Researcher: The target is a phage tail assembly protein from Sutterellaceae, possibly a single domain of it, and the binder is a nanobody, numbered sequentially rather than by an antibody scheme.

Target: MASYVLKTPITVSGNRIEKVDLREPTFNEICDLGLPGDQTEPDGKLKLLRKYLVVCSGLPEEAVGALGIRDAMALIGKVSDFFTSTD

Starting nanobody: QVQLQESGGGLVQAGGSLRLTCALSERIFRFKELGWFRQPPGKEREFVASLEAFTGFAHYTDSVKGRFTISRDNAENTLYLQMNSLKTEDTAVYYCAARRGRGGRTESGFDYWGQGTQVTVSS

A model of the two together, with the target as the first chain:
């Protein structure tokens, strides 16, 4: 579980979101989605990264799509940390 | 213990090509970023290229954009640097490097290093 305070808050179904909590993806989720680094097409890579944010945050896709780029990239960095964590 | 081993260096004429290989002792996805640095004669070690393990995004210093390509093979646990259109200015010892944590694309930002492989570009 990781938390991140948005630089630019977003609105989800009328509710203001200022902080995003991320959970680890499950093994099945990784298997179903695949790894972004194995994508050969740039568009496919970005769409897959968006899917990882949806899965790990629990936010709807349109809310994830509304994130500012700095927040989106920071959250993607947090997701990548789940793969390198040593606890 | 993390080990990185470079190979593929050598002597090449300007305009030529060379492919560097870095074998890693751990799976590539255990790192946040893998990269290549170089140390020209009498100069500090400088960033060349890197690859974010999870996203697959590549980053290049301006002087090598369009000429060098970083890539990897997850199954072989190997990082590559394809160097095309080589110039005498590309002469250096090339180092494979990796990081697990936060860090810039600078020498101090990477934690694990290979021993280096010499690339010499003759005119």
């Amino acid at each position: 579980m990781a938390s991140y305070v948005l630089k630019t808050p977003i609105t989800v179904s009328g509710n203001r979101i200022e902080k995003v909590d991320l959970r680890e993806p499950t093994f099945n989720e990784i298997c179903d989605l695949g790894l972004p680094g194995d994508q050969t097409e740039p568009d496919g890579k970005l769409k897959l990264l968006r899917k990882y944010l949806v899965v790990c945050s629990g936010l709807p896709e349109e809310a994830v799509g509304a994130l500012g780029i700095r927040d989106a990239m920071a959250l993607i960095g947090k997701v990548s940390d789940f793969f390198t964590s040593t606890d | 213990q993390v080990q990185l081993q470079e190979s593929g260096g050598g002597l090449v004429q300007a305009g030529g090509s060379l492919r560097l290989t870095c074998a890693l002792s751990e799976r590539i996805f255990r790192f946040k970023e893998l990269g290549w640095f170089r140390q020209p004669p009498g100069k500090e070690r400088e960033f060349v290229a890197s690859l974010e393990a999870f996203t697959g995004f590549a980053h290049y210093t301006d002087s090598v954009k369009g000429r060098f390509t970083i890539s990897r093979d997850n199954a072989e646990n190997t990082l590559y640097l394809q160097m095309n259109s080589l110039k005498t200015e590309d002469t250096a010892v090339y180092y494979c490097a990796a990081r697990r944590g936060r860090g810039g694309r600078t020498e101090s930002g990477f934690d694990y290093w290979g021993q280096g492989t010499q690339v010499t570009v003759s005119s």

Where is the site?

Modeller: Mostly on helices, where the target's Pro36, Leu49, Tyr52, Ile76, Val79 and Phe83 form a hydrophobic patch, with Lys45 and Asp81 nearby. The binder's CDR2 covers the patch, while its Lys32 in CDR1 pairs with Asp81. All structures and binding effects here are computer predictions, not laboratory measurements.

Researcher: What do R30G, T55A and R100K do together?

Modeller: They are predicted to be harmless but no improvement, so the starting design stays. The binder's Gly30 makes a backbone hydrogen bond with the target's Ser85, its Phe29 reaches Leu35, and Ala55 rests on Leu49 as threonine did. Lys100 remains peripheral.

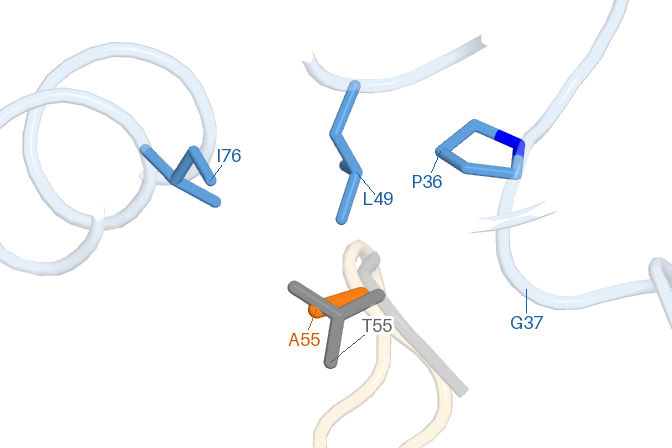
T55A near the target's Pro36 and Leu49, with the old side chain gray, the new one orange and target residues blue. In every panel, a dashed line is a polar contact in that particular model; the text follows the consensus of the predictions, so the two can differ.

Researcher: And R30Y, F31T and R100T?

Modeller: That mutant is expected to hurt binding. The original residues only graze the target around Thr84, so their contacts don't explain why it has no reliable placement.

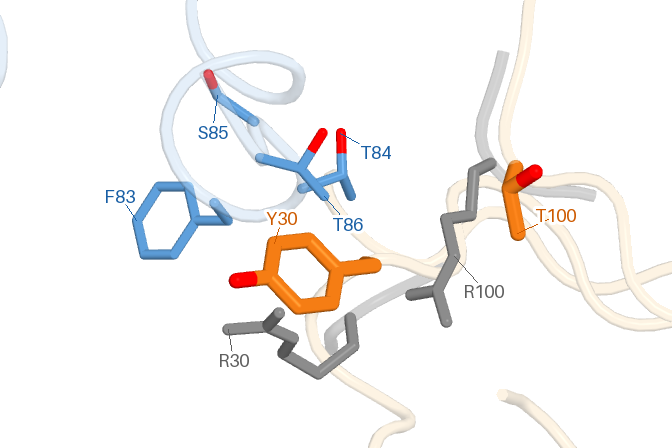
R30Y and R100T, laid onto the earlier pose, near the target's Phe83 to Thr86.

Researcher: What about F54L alone?

Modeller: It is predicted to weaken binding. The binder's Phe54, in CDR2, nestles among the target's Pro36, Leu49, Tyr52, Ile76, Val79, Ser80 and Phe83. Leucine is hydrophobic too, but smaller and not flat, so it probably fills the space less well. No dependable pose emerges.

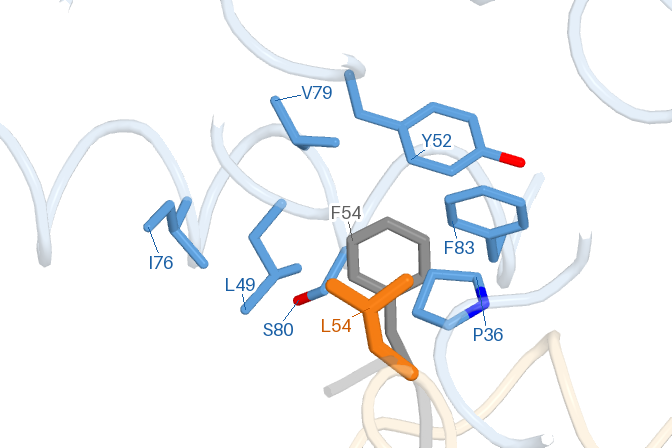
F54L among the target's Pro36, Leu49, Tyr52 and Phe83.

Researcher: Suppose F54L comes with T55F and G56Y?

Modeller: The predicted effect is negative, and the pose is uncertain. The added rings replace Thr55, which touches the target's Leu49, and Gly56, whose backbone hydrogen-bonds to Lys45. They don't make up for losing Phe54.

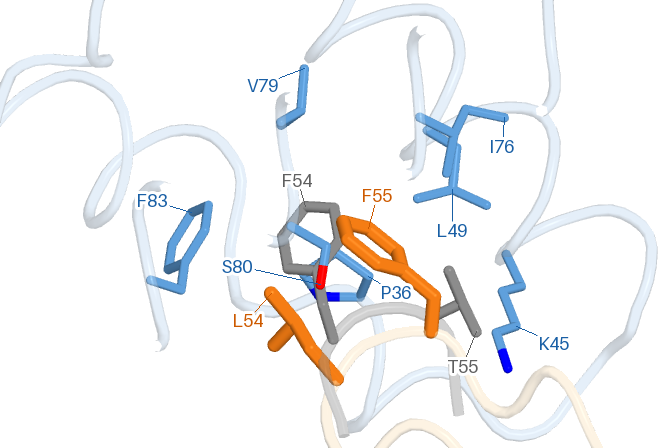
F54L and T55F near the target's Lys45, Leu49 and Phe83.

Researcher: How about K32Q, F54V and T55W?

Modeller: The calculation disfavors them and finds no convincing pose. The binder's Lys32 hydrogen-bonds to the target's Gly77 backbone and Ser80, besides its salt bridge with Asp81. Glutamine lacks that charge, valine is much smaller than phenylalanine, and tryptophan adds bulk. Any could be responsible.

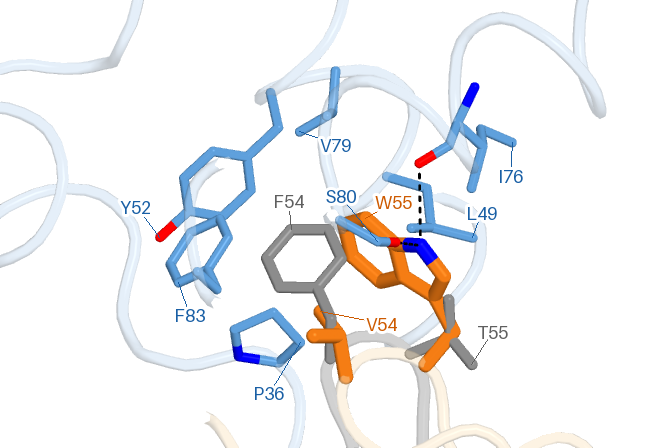
F54V and T55W beside the target's Pro36, Leu49 and Tyr52.

Researcher: And F29A, F54Y and G56F?

Modeller: These are predicted to be harmful, leaving the placement unresolved. Tyrosine may bring a hydroxyl into greasy surroundings, but the mutant also trims Phe29 and enlarges Gly56, so the cause is unclear.

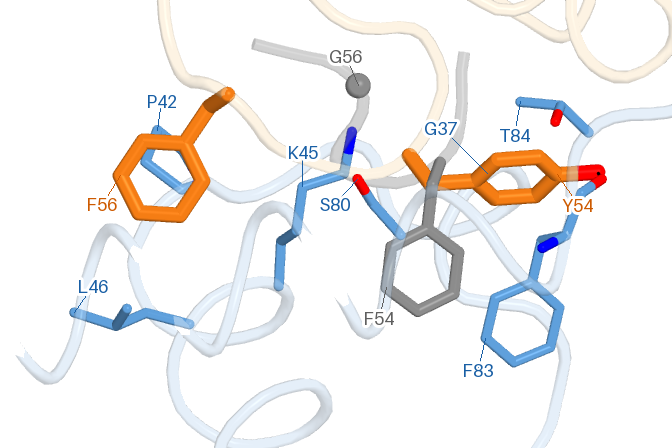
F54Y and G56F near the target's Gly37, Lys45 and Phe83.

Researcher: What does R100K do by itself?

Modeller: The predicted effect is neutral, so it isn't kept. This CDR3 residue stays positive and only brushes the target's Thr84, and now Ser85. The binder's Phe54 loses touch with Ile76 at no evident cost.

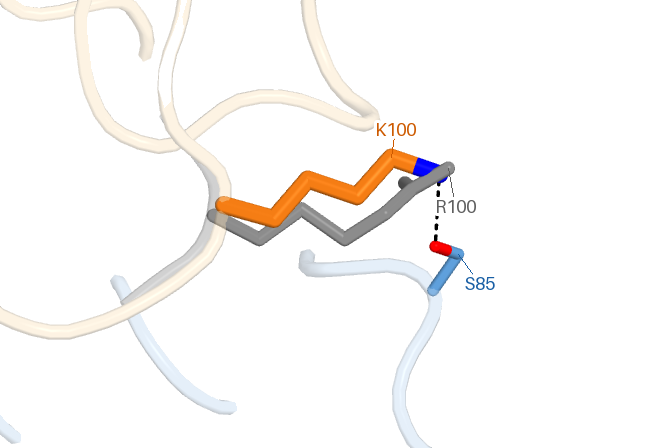
R100K beside the target's Ser85.

Researcher: What about F29L, G56D and R102E?

Modeller: They are predicted to strengthen binding, making this the best design so far. The binder's Asp56 lies against the target's Gly37 and forms a salt bridge with Lys45, while Leu29 settles on Leu35. Glu102 makes no lasting contact. The new charge pair and hydrophobic contact plausibly outweigh lost hydrogen bonds to Gly37, though no single mutation can be credited.

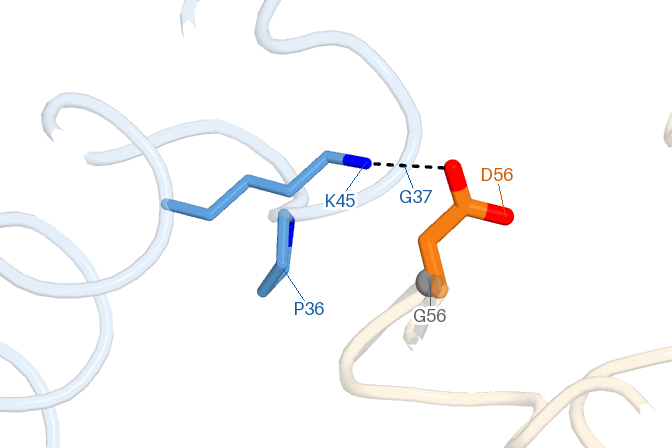
G56D beside the target's Pro36, Gly37 and Lys45.

Researcher: On that design, what do L29F, F31L and R100E do?

Modeller: They are expected to hurt badly, with no trustworthy pose. The leucine on the target's Leu35 is gone, but phenylalanine was there at the start, and the other positions hardly touch Thr84. Contacts don't explain so large a drop.

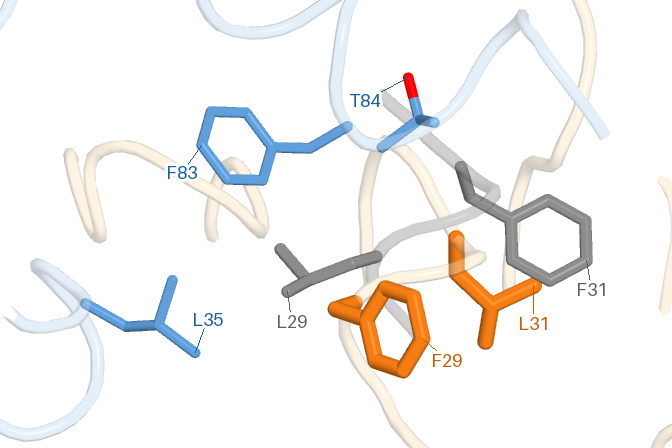
L29F and F31L near the target's Leu35, Phe83 and Thr84.

Researcher: And R30L, K32N and T55K?

Modeller: The calculation strongly disfavors this mutant and cannot place it reliably. Asparagine is too short and neutral to reproduce the salt bridge to the target's Asp81, and Lys55 puts a charge where threonine met Leu49. Both may contribute.

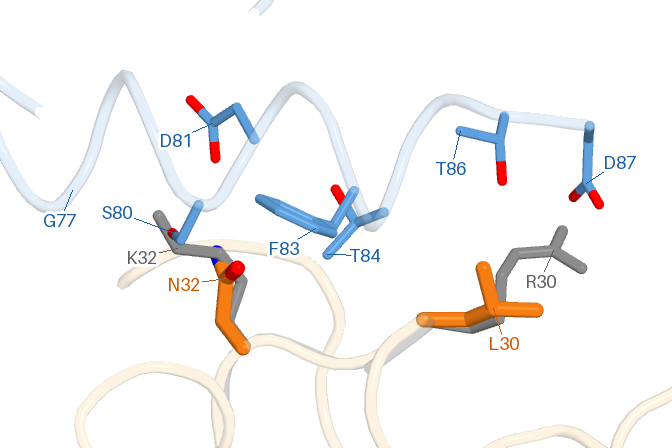
R30L and K32N, laid onto the earlier pose, near the target's Gly77, Asp81 and Thr84.

Researcher: How about L29V, R30L and F57L?

Modeller: The predicted effect is strongly negative, with no settled pose. The binder's Leu29 touches the target's Leu35, and its Phe57 covers Leu46 and Leu49. Shrinking both may loosen the hydrophobic fit, although Arg30 changes too.

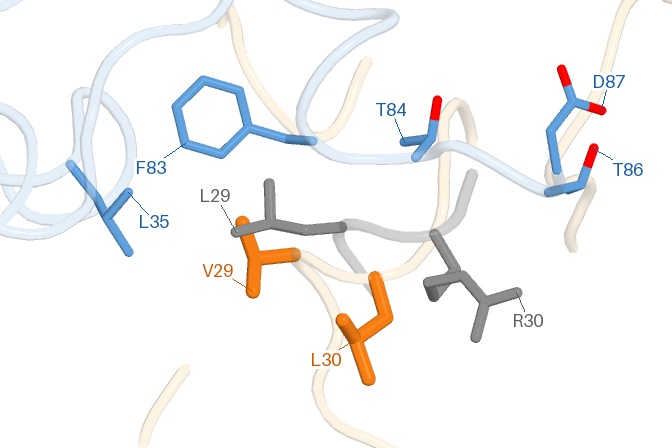
R30L and L29V near the target's Leu35, Phe83 and Thr86.

Researcher: What about D56E?

Modeller: It is predicted to weaken binding sharply, and the pose becomes unreliable. Glutamate keeps the charge but adds a methylene. Aspartate's fit against the target's Gly37 and Lys45 probably depends on length as well as charge.

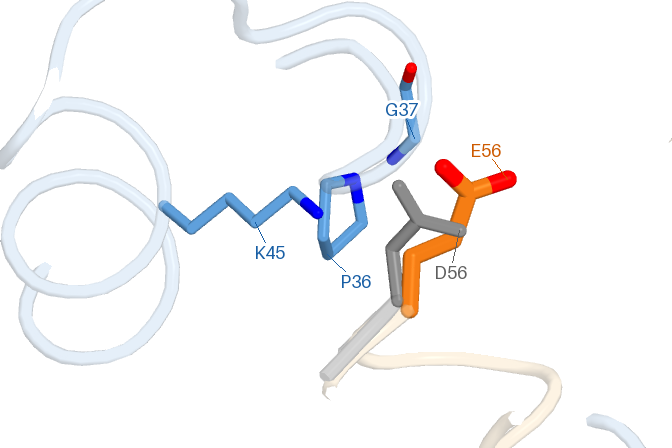
D56E beside the target's Pro36, Gly37 and Lys45.

Researcher: And T55A alone?

Modeller: That is expected to help, and it joins the best design so far. Alanine still meets the target's Leu49, and shedding a hydroxyl may suit this nonpolar spot, though the earlier mutant containing T55A came out level. The binder's Lys32 also loses its contacts with Ser80 and Thr84, so the gain is not obvious from contacts.

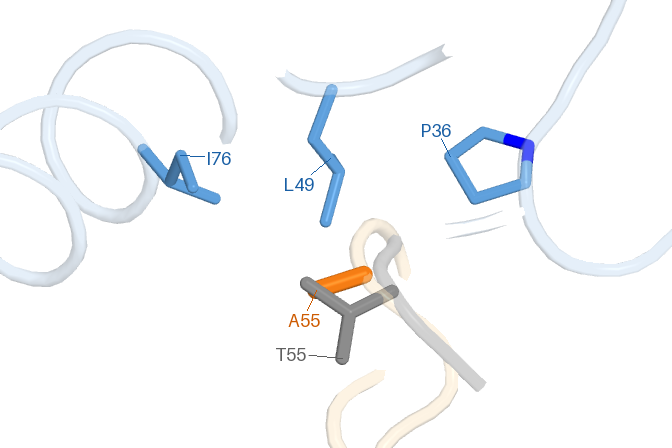
T55A near the target's Pro36, Leu49 and Ile76.

Researcher: From there, what do L29S, R30W and A55F do?

Modeller: They are predicted to be very harmful, with no credible pose. Serine gives up the hydrophobic side chain facing the target's Leu35, while large rings replace Arg30 at Thr86 and Ala55 at Leu49. Lost packing or crowding could be responsible.

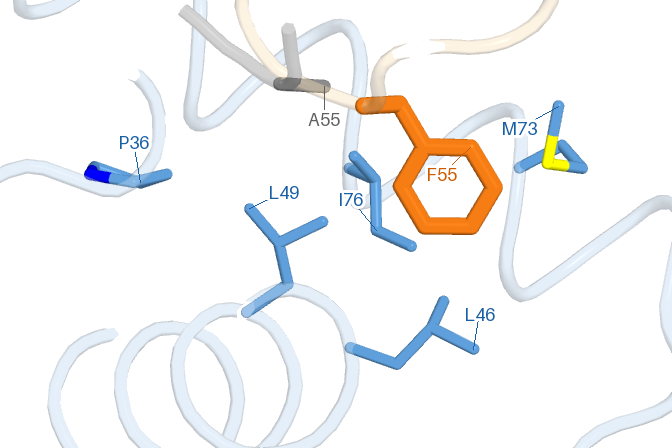
A55F among the target's Leu46, Leu49, Met73 and Ile76.

Researcher: And K32N, F54Y and R100H?

Modeller: This mutant is heavily disfavored by the calculation, and its placement is uncertain. It removes the charge facing the target's Asp81 and adds a hydroxyl at the hydrophobic patch, plausibly disturbing both anchors.

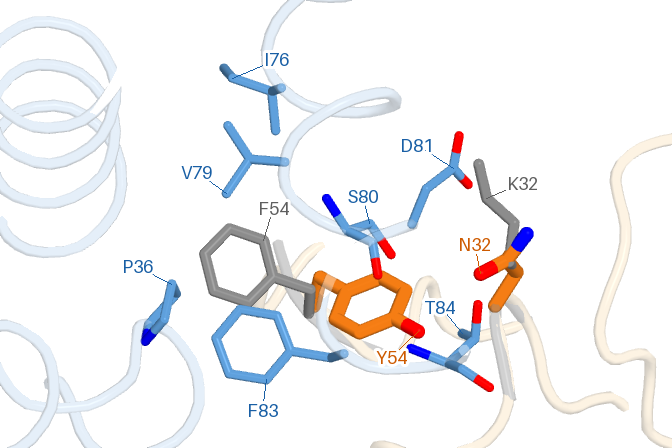
F54Y and K32N, laid onto the earlier pose, near the target's Pro36, Asp81 and Phe83.

Researcher: What about R30G, A58T and S108E?

Modeller: The predicted effect is positive, and all three are kept. Gly30 gives up arginine's contact with the target's Thr86 and only skims Phe83 and Thr84. Neither Thr58 nor Glu108 touches the target consistently, so contacts leave the gain unexplained.

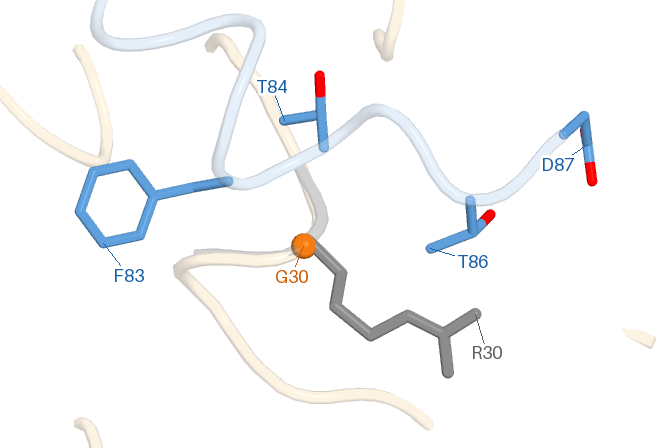
R30G near the target's Phe83, Thr84, Thr86 and Asp87.

Researcher: Which design is best overall?

Modeller: That one, carrying F29L, R30G, T55A, G56D, A58T, R102E and S108E. It is predicted to bind far better than the start, though confidence in its interface is only moderate.

Final nanobody: QVQLQESGGGLVQAGGSLRLTCALSERILGFKELGWFRQPPGKEREFVASLEAFADFTHYTDSVKGRFTISRDNAENTLYLQMNSLKTEDTAVYYCAARRGEGGRTEEGFDYWGQGTQVTVSS

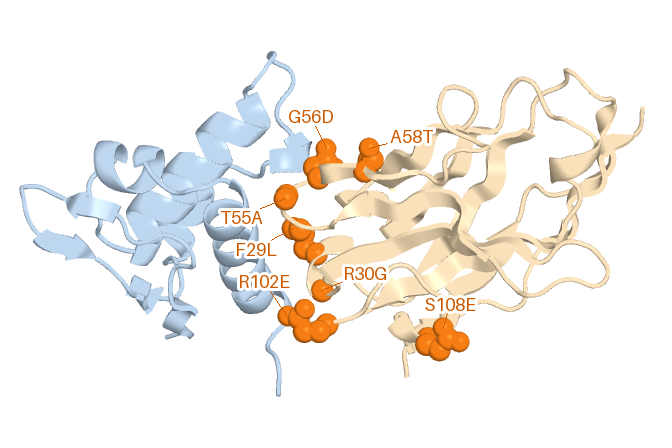
The final complex, with the target pale blue, the binder pale orange and side chains that differ from the start as orange spheres.

Researcher: So what does this target want?

Modeller: The predictions favor phenylalanine at binder position 54 in the hydrophobic patch, with a small Ala55 on the target's Leu49, Phe57 across Leu46, Leu49 and Met73, and Leu29 on Leu35. They favor complementary charges alongside: the binder's Lys32 for the target's Asp81, and its short Asp56 for Lys45. The binder's Glu102 ends up near Asp81, a possible repulsion, so it isn't a feature to copy.

The clearest things to avoid are leucine at 54 and glutamate at 56, each disfavored alone. Mutants with bulky residues at 55 or without Lys32 also fare poorly in the predictions, but always alongside other mutations.